Designing a minibinder against Xenopus tropicalis type I interferon 20

The binder covers a surface of Xenopus tropicalis type I interferon 20 where helices meet loops, mixing aromatic and aliphatic side chains with lysines, arginines and exposed backbone. It is a 71-residue minibinder that docks through its second and third helices and the loop between them. All structures here are predicted, and every change in binding is a computer model's judgment of them, not a measurement.

Target sequence: MAPGEMNCLAPLAMVTTILYLLVQPSSASSPECRWPDKKGEFIDNEILKVFDNLQPKEQHQDDCLFEIPDSDFIHNRSRGEAAAIVFAVYNETLSFYKKKGPRKLLKLLLRRLKQLGRCVTGTAQYKAVTDAICKEYRELRQKAREWGNTTCARSIFWALGNKLQQAVQLSSLMRKMYLMSKTS

Starting binder: MTNEEAEERLKSMLENVDSSSDLDRVDREAFQIMLGYFFGDEEDDPDQTERILDVFVRMLKKIREIAKARQ

Here is the predicted structure of the unmutated complex.
């Protein structure tokens, strides 16, 4: 069995520390899971606002995007699955920037991961979708290494933004569905 | 490229970008530098990181301002 089977949740030292903190016994008090929630949705939007300052002003006609994997993961998701997806996207985004991202972005991502960690109960049943997301980020990082000194660097950041936008859209959809169920 | 070289290139680009610049080329170069910075092997210095990010954000804002003025 290859070491790569350790999957994308196999941690870098920093990511391991973050995940360990997020699953501490205090976070195991599952009644504290309030996802999807209005305060969290506000944080999601703040993440996008900060990331917009790092975003290309527009998608150019560089052909590089056709070589970047870009799965659509917002459709037909249960609440639990959606929480795992949003968690995976935010975790991979944090890992992409490491310590070199804007401090506000890193703090918002960490805060959101902490909140979502209370709602992610075991990863086994969602492993297929979270592995697919992590594989796409692995491929994106590979492209980033190949394209770091080319005109295609912009497409890497555009792809990151698209994945973040999808995660926020998914979180918003789950909240909309939650609110609709409460009014009945 | 070293983190110091990235900072100096971004600063020079910010000083030189104007209403006559090829904004697409400047934009592409700025993202090339930033991608190299994020994937560089050099250890981060938090103060330098904040300076680099500040210059980058200011560069993108200036590009957008110039582009808007051309409309």
């Amino acid at each position: 069995m290859a070491p790569g089977e350790m999957n994308c949740l196999a941690p870098l030292a920093m990511v391991t520390t973050i995940l360990y903190l997020l699953v501490q016994p205090s976070s195991a008090s599952s009644p504290e899971c309030r996802w999807p929630d209005k305060k969290g949705e506000f944080i999601d939007n703040e993440i996008l606002k900060v990331f917009d300052n790092l975003q290309p002003k527009e998608q150019h006609q560089d052909d590089c995007l056709f070589e970047i994997p870009d799965s659509d993961f917002i459709h037909n998701r249960s609440r639990g699955e959606a929480a795992a997806i949003v968690f995976a996207v935010y975790n991979e985004t944090l890992s992409f920037y490491k310590k070199k991202g804007p401090r506000k972005l890193l703090k918002l991502l960490l805060r959101r991961l902490k909140q979502l960690g209370r709602c992610v109960t075991g990863t086994a049943q969602y492993k297929a979708v979270t592995d697919a997301i992590c594989k796409e980020y692995r491929e994106l990082r590979q492209k980033a290494r190949e394209w770091g000194n080319t005109t295609c660097a912009r497409s890497i950041f555009w792809a990151l933004g698209n994945k973040l936008q999808q995660a926020v859209q998914l979180s918003s959809l789950m909240r909309k569905m939650y609110l609709m169920s409460k009014t009945s | 490229m070293t983190n110091e070289e990235a900072e100096e290139r971004l600063k020079s680009m910010l000083e030189n970008v104007d209403s006559s610049s090829d904004l697409d080329r400047v934009d592409r170069e700025a993202f090339q530098i930033m991608l190299g910075y994020f994937f560089g092997d050099e250890e981060d210095d938090p103060d330098q990181t904040e300076r680099i990010l500040d210059v980058f954000v200011r560069m993108l804002k200036k590009i957008r301002e110039i582009a808007k003025a051309r409309q």

Each mutant is built on the best design so far and compared with it, and its mutations carry forward only if it ranks higher.

1. Problem: Binder G40, in the loop after helix 2, makes a backbone hydrogen bond to target K100. What does G40→W do? Solution: The mutant ranks far lower and cannot be placed reliably on the target. The loop may need glycine's small size or backbone freedom to wrap around the lysine.

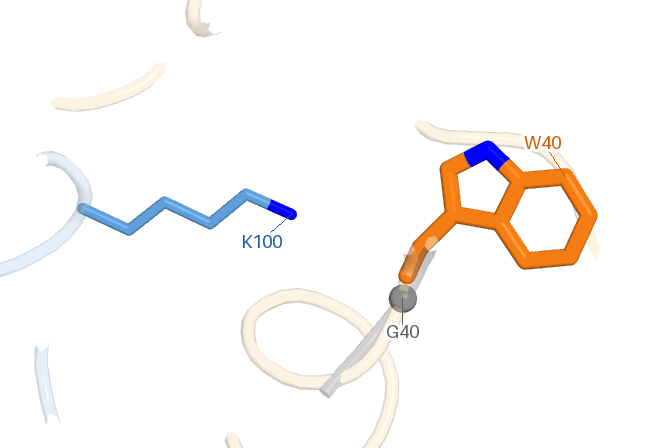
G40→W overlaid on the earlier pose near target K100, with the old residue gray, the new one orange and the target blue. Dashes in these pictures mark polar contacts in a single prediction; the discussion ignores those that don't recur across predictions.

2. Problem: On binder helix 2, F39 nestles among target F96, R141, A144 and R145. How does F39→Q fare? Solution: The modelled interface deteriorates sharply, leaving no trustworthy docking. A polar amide probably cannot replace a ring lying against nonpolar side chains and arginine stems.

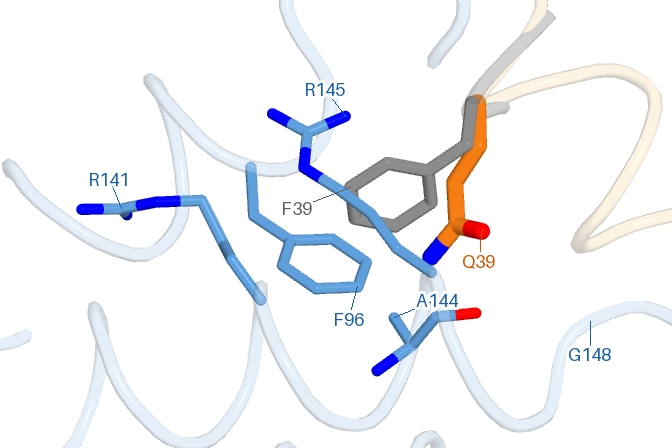
F39→Q overlaid on the earlier pose, among target F96, R141, A144 and R145.

3. Problem: R64, on binder helix 3, hydrogen-bonds to the backbone of target D52 and Q55. What follows from R64→Y? Solution: It ranks far lower. The binder shifts, and the tyrosine finds no lasting partner. A rigid ring seems ill suited to this polar edge.

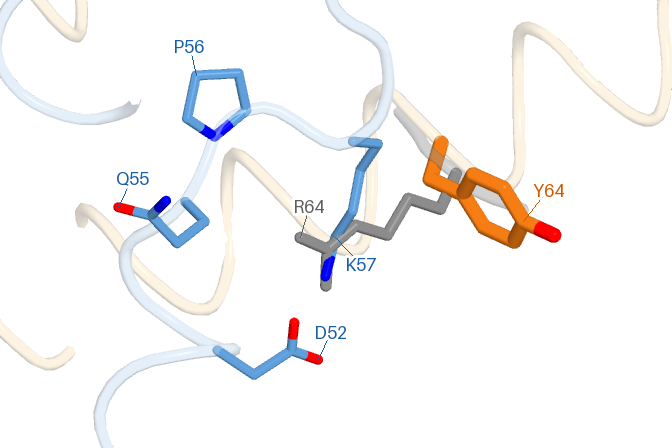
R64→Y beside target D52, Q55, P56 and K57.

4. Problem: On binder helix 2, D27 forms a salt bridge with target R154; L35 rests on target A144, G148, A153, I156 and F157; and F38 meets target Y97, K100 and F157. What of D27→P, L35→N and F38→D together? Solution: The modelled interface deteriorates greatly, and the docking becomes uncertain. Proline may disturb the helix, and burying polar groups is costly, but the blame cannot be divided.

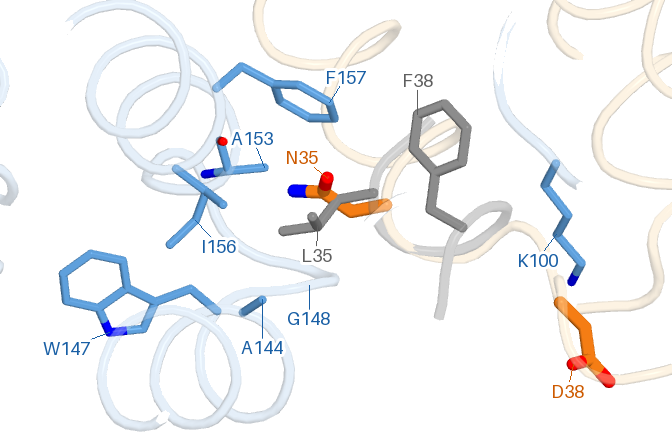
L35→N and F38→D overlaid on the earlier pose, near target K100, A144, I156 and F157.

5. Problem: Binder F38 lies against target Y97, K100 and F157. What happens with F38→L alone? Solution: The mutant ranks far higher and becomes the best design so far. Leucine keeps the same partners, and binder M34 now reaches target F157. A smaller nonpolar side chain may let helix 2 settle more snugly.

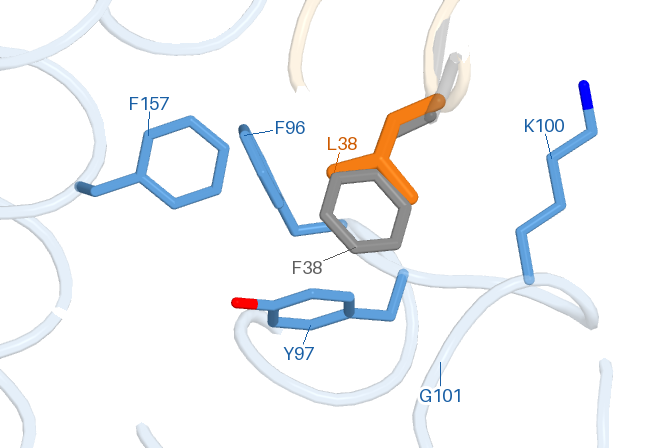
F38→L among target Y97, K100 and F157.

6. Problem: G36, on binder helix 2, has no consistent contact with the target. Does G36→Q matter? Solution: The modelled interface improves, and the mutation is kept. Glutamine leans on target G148 and hydrogen-bonds to its backbone and to target N149, while binder E42 loses its backbone bond to target K100. The new bonds, and perhaps a steadier helix without glycine, likely outweigh that loss.

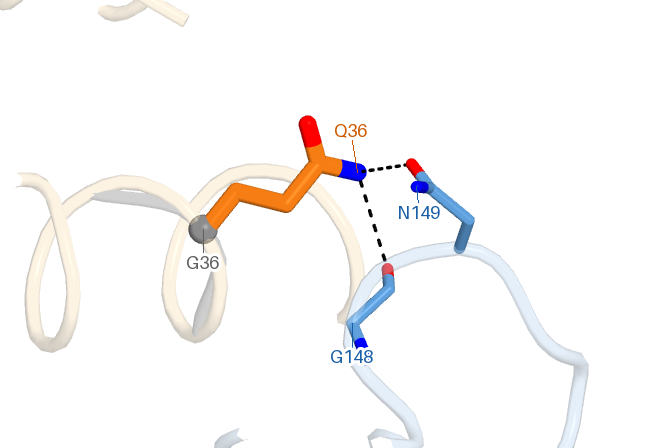
G36→Q beside target G148 and N149.

7. Problem: On binder helix 3, E50 hydrogen-bonds to the backbone of target R103. Where does E50→L rank? Solution: Far lower, with no dependable placement. Leucine's side chain cannot make that bond, and losing a negative charge beside an arginine probably adds to the cost.

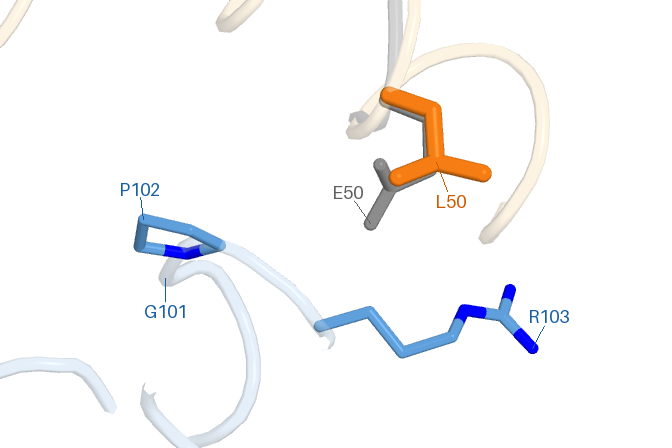
E50→L near target G101, P102 and R103.

8. Problem: Binder D27 pairs with target R154, binder F39 sits among target F96, R141, A144 and R145, and T49 on binder helix 3 touches target K100. What do D27→Y, F39→W and T49→E bring? Solution: A steep deterioration of the modelled interface, with no credible docking. The lost salt bridge or an oversized tryptophan could be responsible, though no mutation is tested alone.

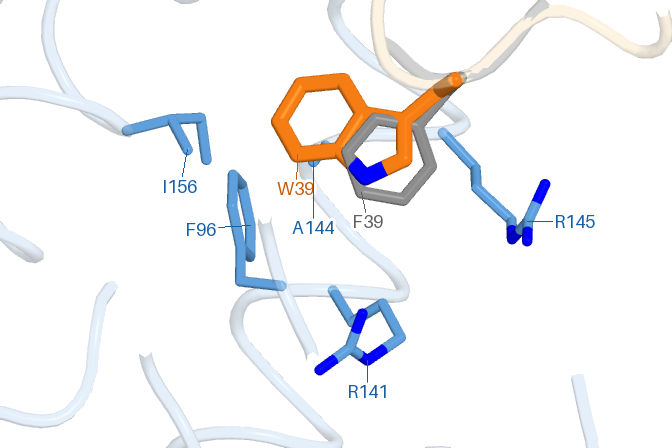
F39→W overlaid on the earlier pose, among target F96, R141, A144 and R145.

9. Problem: F31, on binder helix 2, spans target L54, Q55, P56, R154 and F157. How does F31→H compare? Solution: It ranks much lower. The binder moves, histidine holds no stable contact, and binder V57 leaves target N53. The smaller, more polar ring probably cannot anchor this patch.

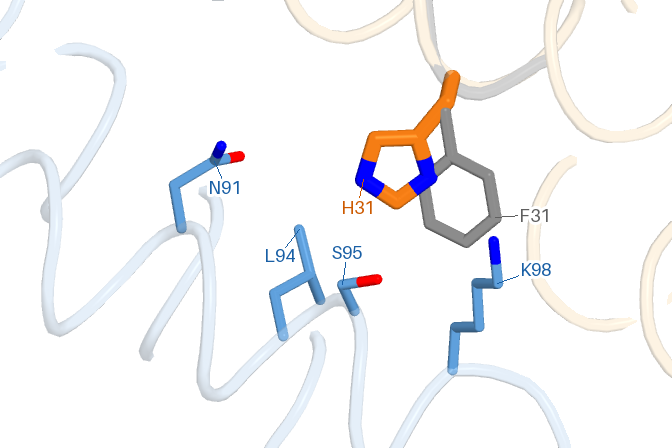
F31→H with the old binder overlaid on the new pose, near target N91, L94, S95 and K98.

10. Problem: Binder R64 bonds to the backbone of target D52 and Q55 and now also lies along target K57. What does R64→F do? Solution: The modelled interface deteriorates severely, and no reliable complex emerges. As with tyrosine, an aromatic ring appears to be a poor match for these polar neighbours.

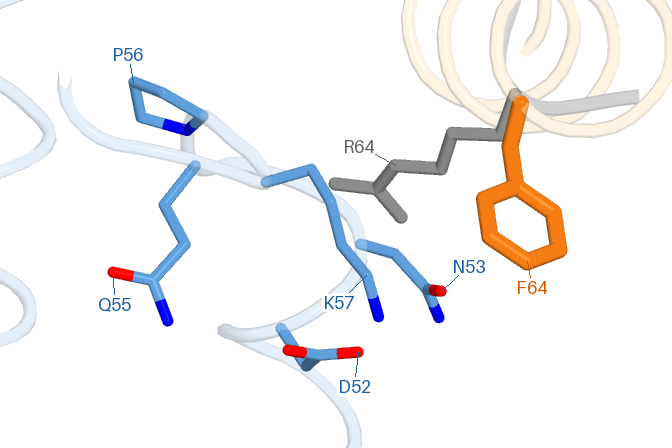
R64→F overlaid on the earlier pose, beside target D52, Q55 and K57.

11. Problem: Binder D27 makes its salt bridge with target R154. What is the effect of D27→K? Solution: The mutant ranks far lower, its position on the target unresolved. Reversing the charge likely turns attraction into repulsion, which fits the earlier combinations that removed this aspartate.

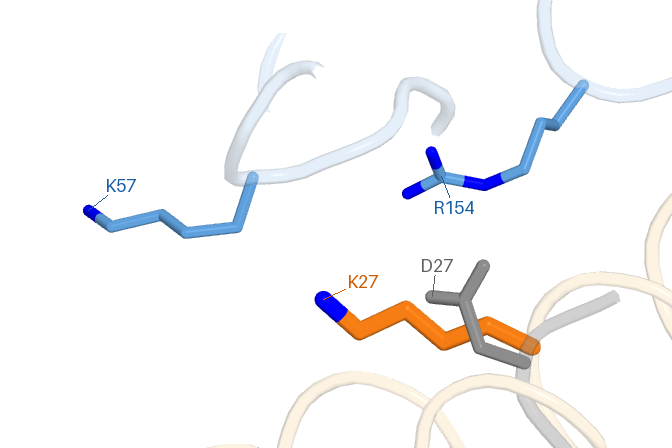
D27→K overlaid on the earlier pose, near target K57 and R154.

12. Problem: L60, on binder helix 3, rests against target L54. How does L60→T fare? Solution: The ranking is essentially unchanged, so leucine stays. Threonine only grazes target N53, while binder D24 gains a salt bridge to target R154 and binder N3 a hydrogen bond to target K100. Either the leucine contact matters little or these gains offset its loss.

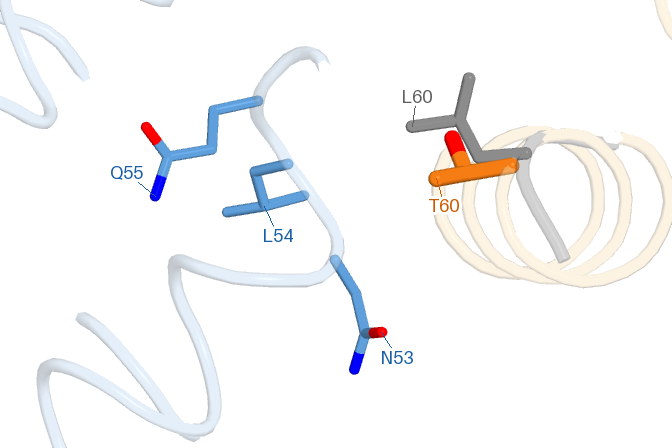
L60→T beside target N53, L54 and Q55.

13. Problem: Q32, on binder helix 2, touches target T150 and A153 and hydrogen-bonds to the threonine's backbone. What comes of Q32→A? Solution: The mutant ranks about level and is not carried forward. Alanine just brushes target G148, T150 and A153, and binder D24 again pairs with target R154. The glutamine's bond seems dispensable, perhaps because water can replace it.

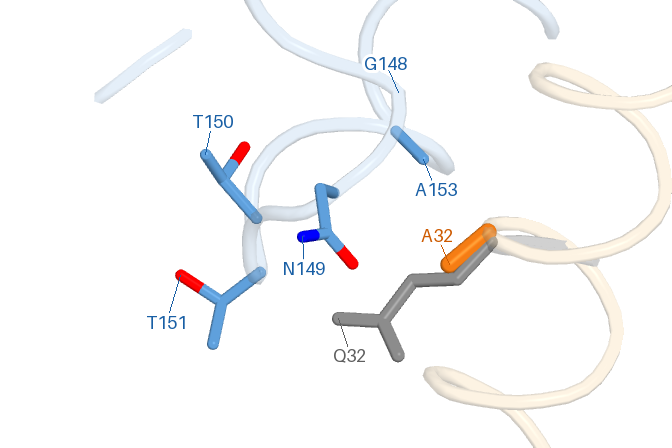
Q32→A near target G148, T150 and A153.

14. Problem: Binder Q36 bonds to target G148 and N149, binder L38 meets target Y97, K100 and F157, and binder R64 engages target D52, Q55 and K57. What about Q36→F, L38→Y and R64→K? Solution: The modelled interface deteriorates greatly. Phenylalanine loses the glutamine's contacts, and lysine sits near the like charge of target K57. Tyrosine keeps the leucine's partners, but binder M34 leaves target F157. Lost bonds, repulsion and crowding may all contribute.

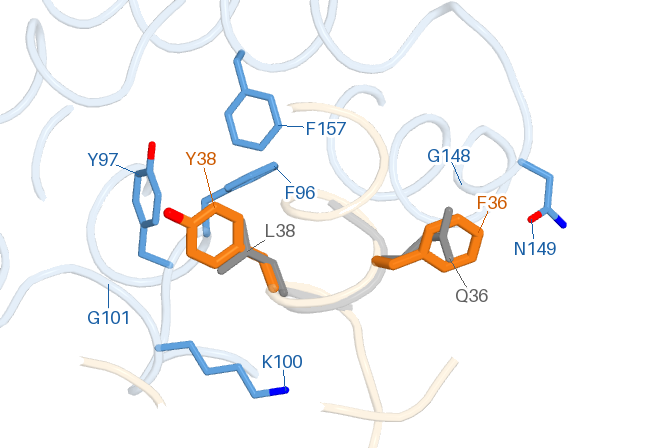
L38→Y and Q36→F among target Y97, K100, G148, N149 and F157.

15. Problem: R28 on binder helix 2 touches target T151, L53 on binder helix 3 covers target G101 and P102, and binder R64 engages target D52, Q55 and K57. Where do R28→A, L53→H and R64→D lead? Solution: The mutant ranks higher, and all three mutations are kept. Histidine retains the leucine's contacts and hydrogen-bonds to the backbone of target K100, to which binder E42 also bonds again. Alanine makes no regular contact, and aspartate gives up the arginine's backbone bonds but stays against target K57. Those bonds are thus not essential. The histidine bond or less positive charge facing a basic surface may explain the gain, but neither is isolated.

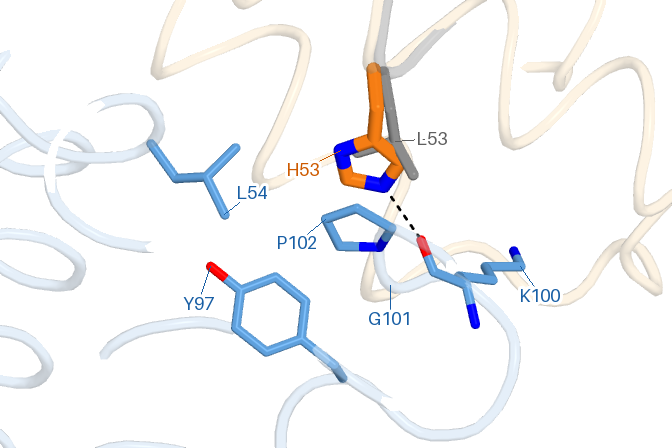
L53→H beside target K100, G101 and P102.

16. Problem: Binder L38 still contacts target Y97, K100 and F157. What does L38→S do? Solution: The modelled interface deteriorates. Serine merely skims target Y97 and K100 and misses F157. Given that phenylalanine also trails leucine, this site seems to prefer a medium-sized nonpolar group.

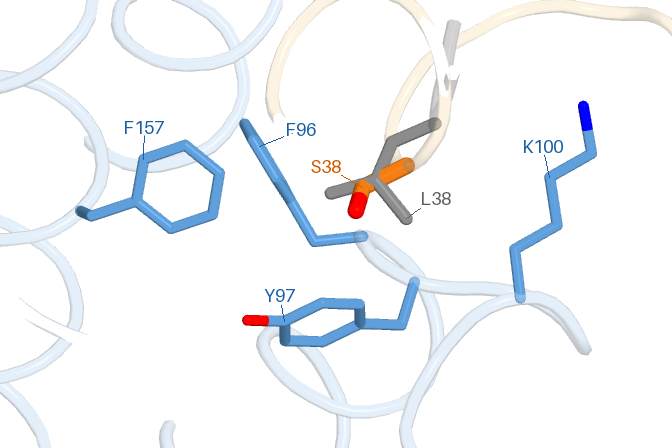
L38→S among target Y97, K100 and F157.

17. Problem: Binder F39 remains against target F96, R141, A144 and R145. How does F39→R compare? Solution: It ranks far lower, without a convincing docked arrangement. As with glutamine, losing the nonpolar ring is the likely cause, here perhaps compounded by repulsion from the target's arginines.

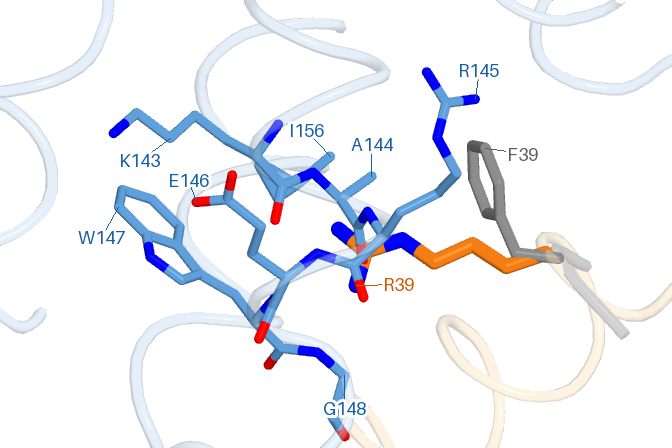
F39→R overlaid on the earlier pose, near target A144, R145 and I156.

18. Problem: Binder A28 has no regular partner, binder F31 contacts target Q55, P56, A153, R154 and F157, and K61 on binder helix 3 grazes target N53. What results from A28→L, F31→R and K61→I? Solution: The mutant ranks lower. Leucine reaches target T151, and isoleucine makes no lasting contact. Arginine hydrogen-bonds to the backbone of target L54 and Q55 and lies against target P56, R154 and F157, but binder Q32 and M34 lose packing. The new bonds may not repay the loss of the ring, though the three effects cannot be separated.

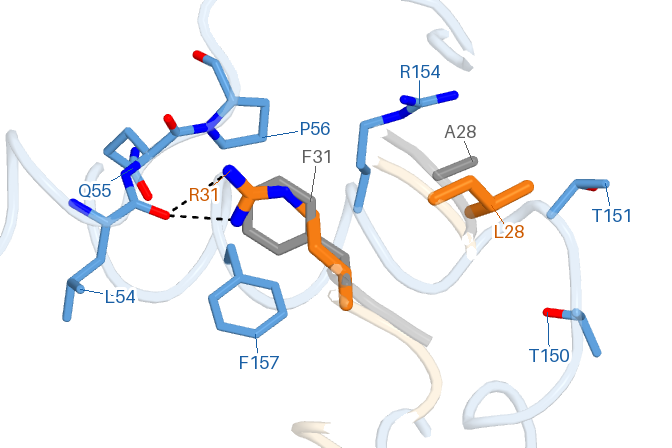
F31→R and A28→L near target L54, Q55, T151, R154 and F157.

The best design overall is mutant 15, which carries R28→A, G36→Q, F38→L, L53→H and R64→D. It ranks far above the start, and its interface is predicted with confidence.

Final binder: MTNEEAEERLKSMLENVDSSSDLDRVDAEAFQIMLQYLFGDEEDDPDQTERIHDVFVRMLKKIDEIAKARQ

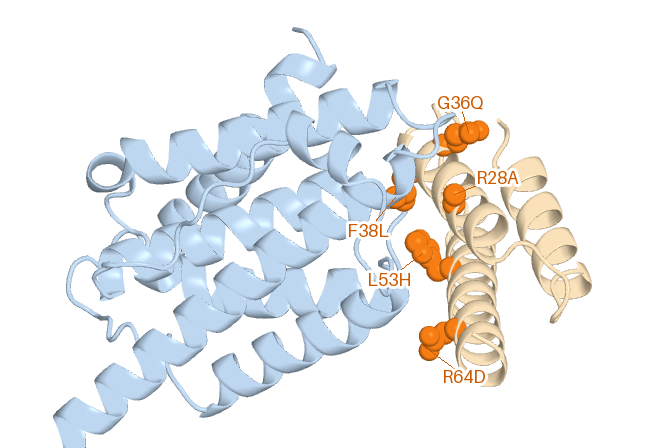
The final complex, with the target pale blue, the binder pale orange and side chains that differ from the start as orange spheres.

The predictions favor a nonpolar core on binder helix 2: phenylalanine at 31 and 39, and leucine at 38 over either an aromatic ring or serine. Binder L35 lies in the same core, although it is never changed alone. Around it, they favor aspartate at binder position 27 facing target R154, glutamine at 36 bonding to target G148, glycine at 40 beside target K100, and glutamate at 50 beside target R103. Alanine at 28, histidine at 53 and aspartate at 64 are supported only as a set, while position 32 tolerates alanine and 60 tolerates threonine.

For predicted binding, the changes to avoid are polar replacements in the core, tryptophan at 40, leucine at 50, aromatic rings at 64, and positive charges at 27 or 39, where they face the target's arginines.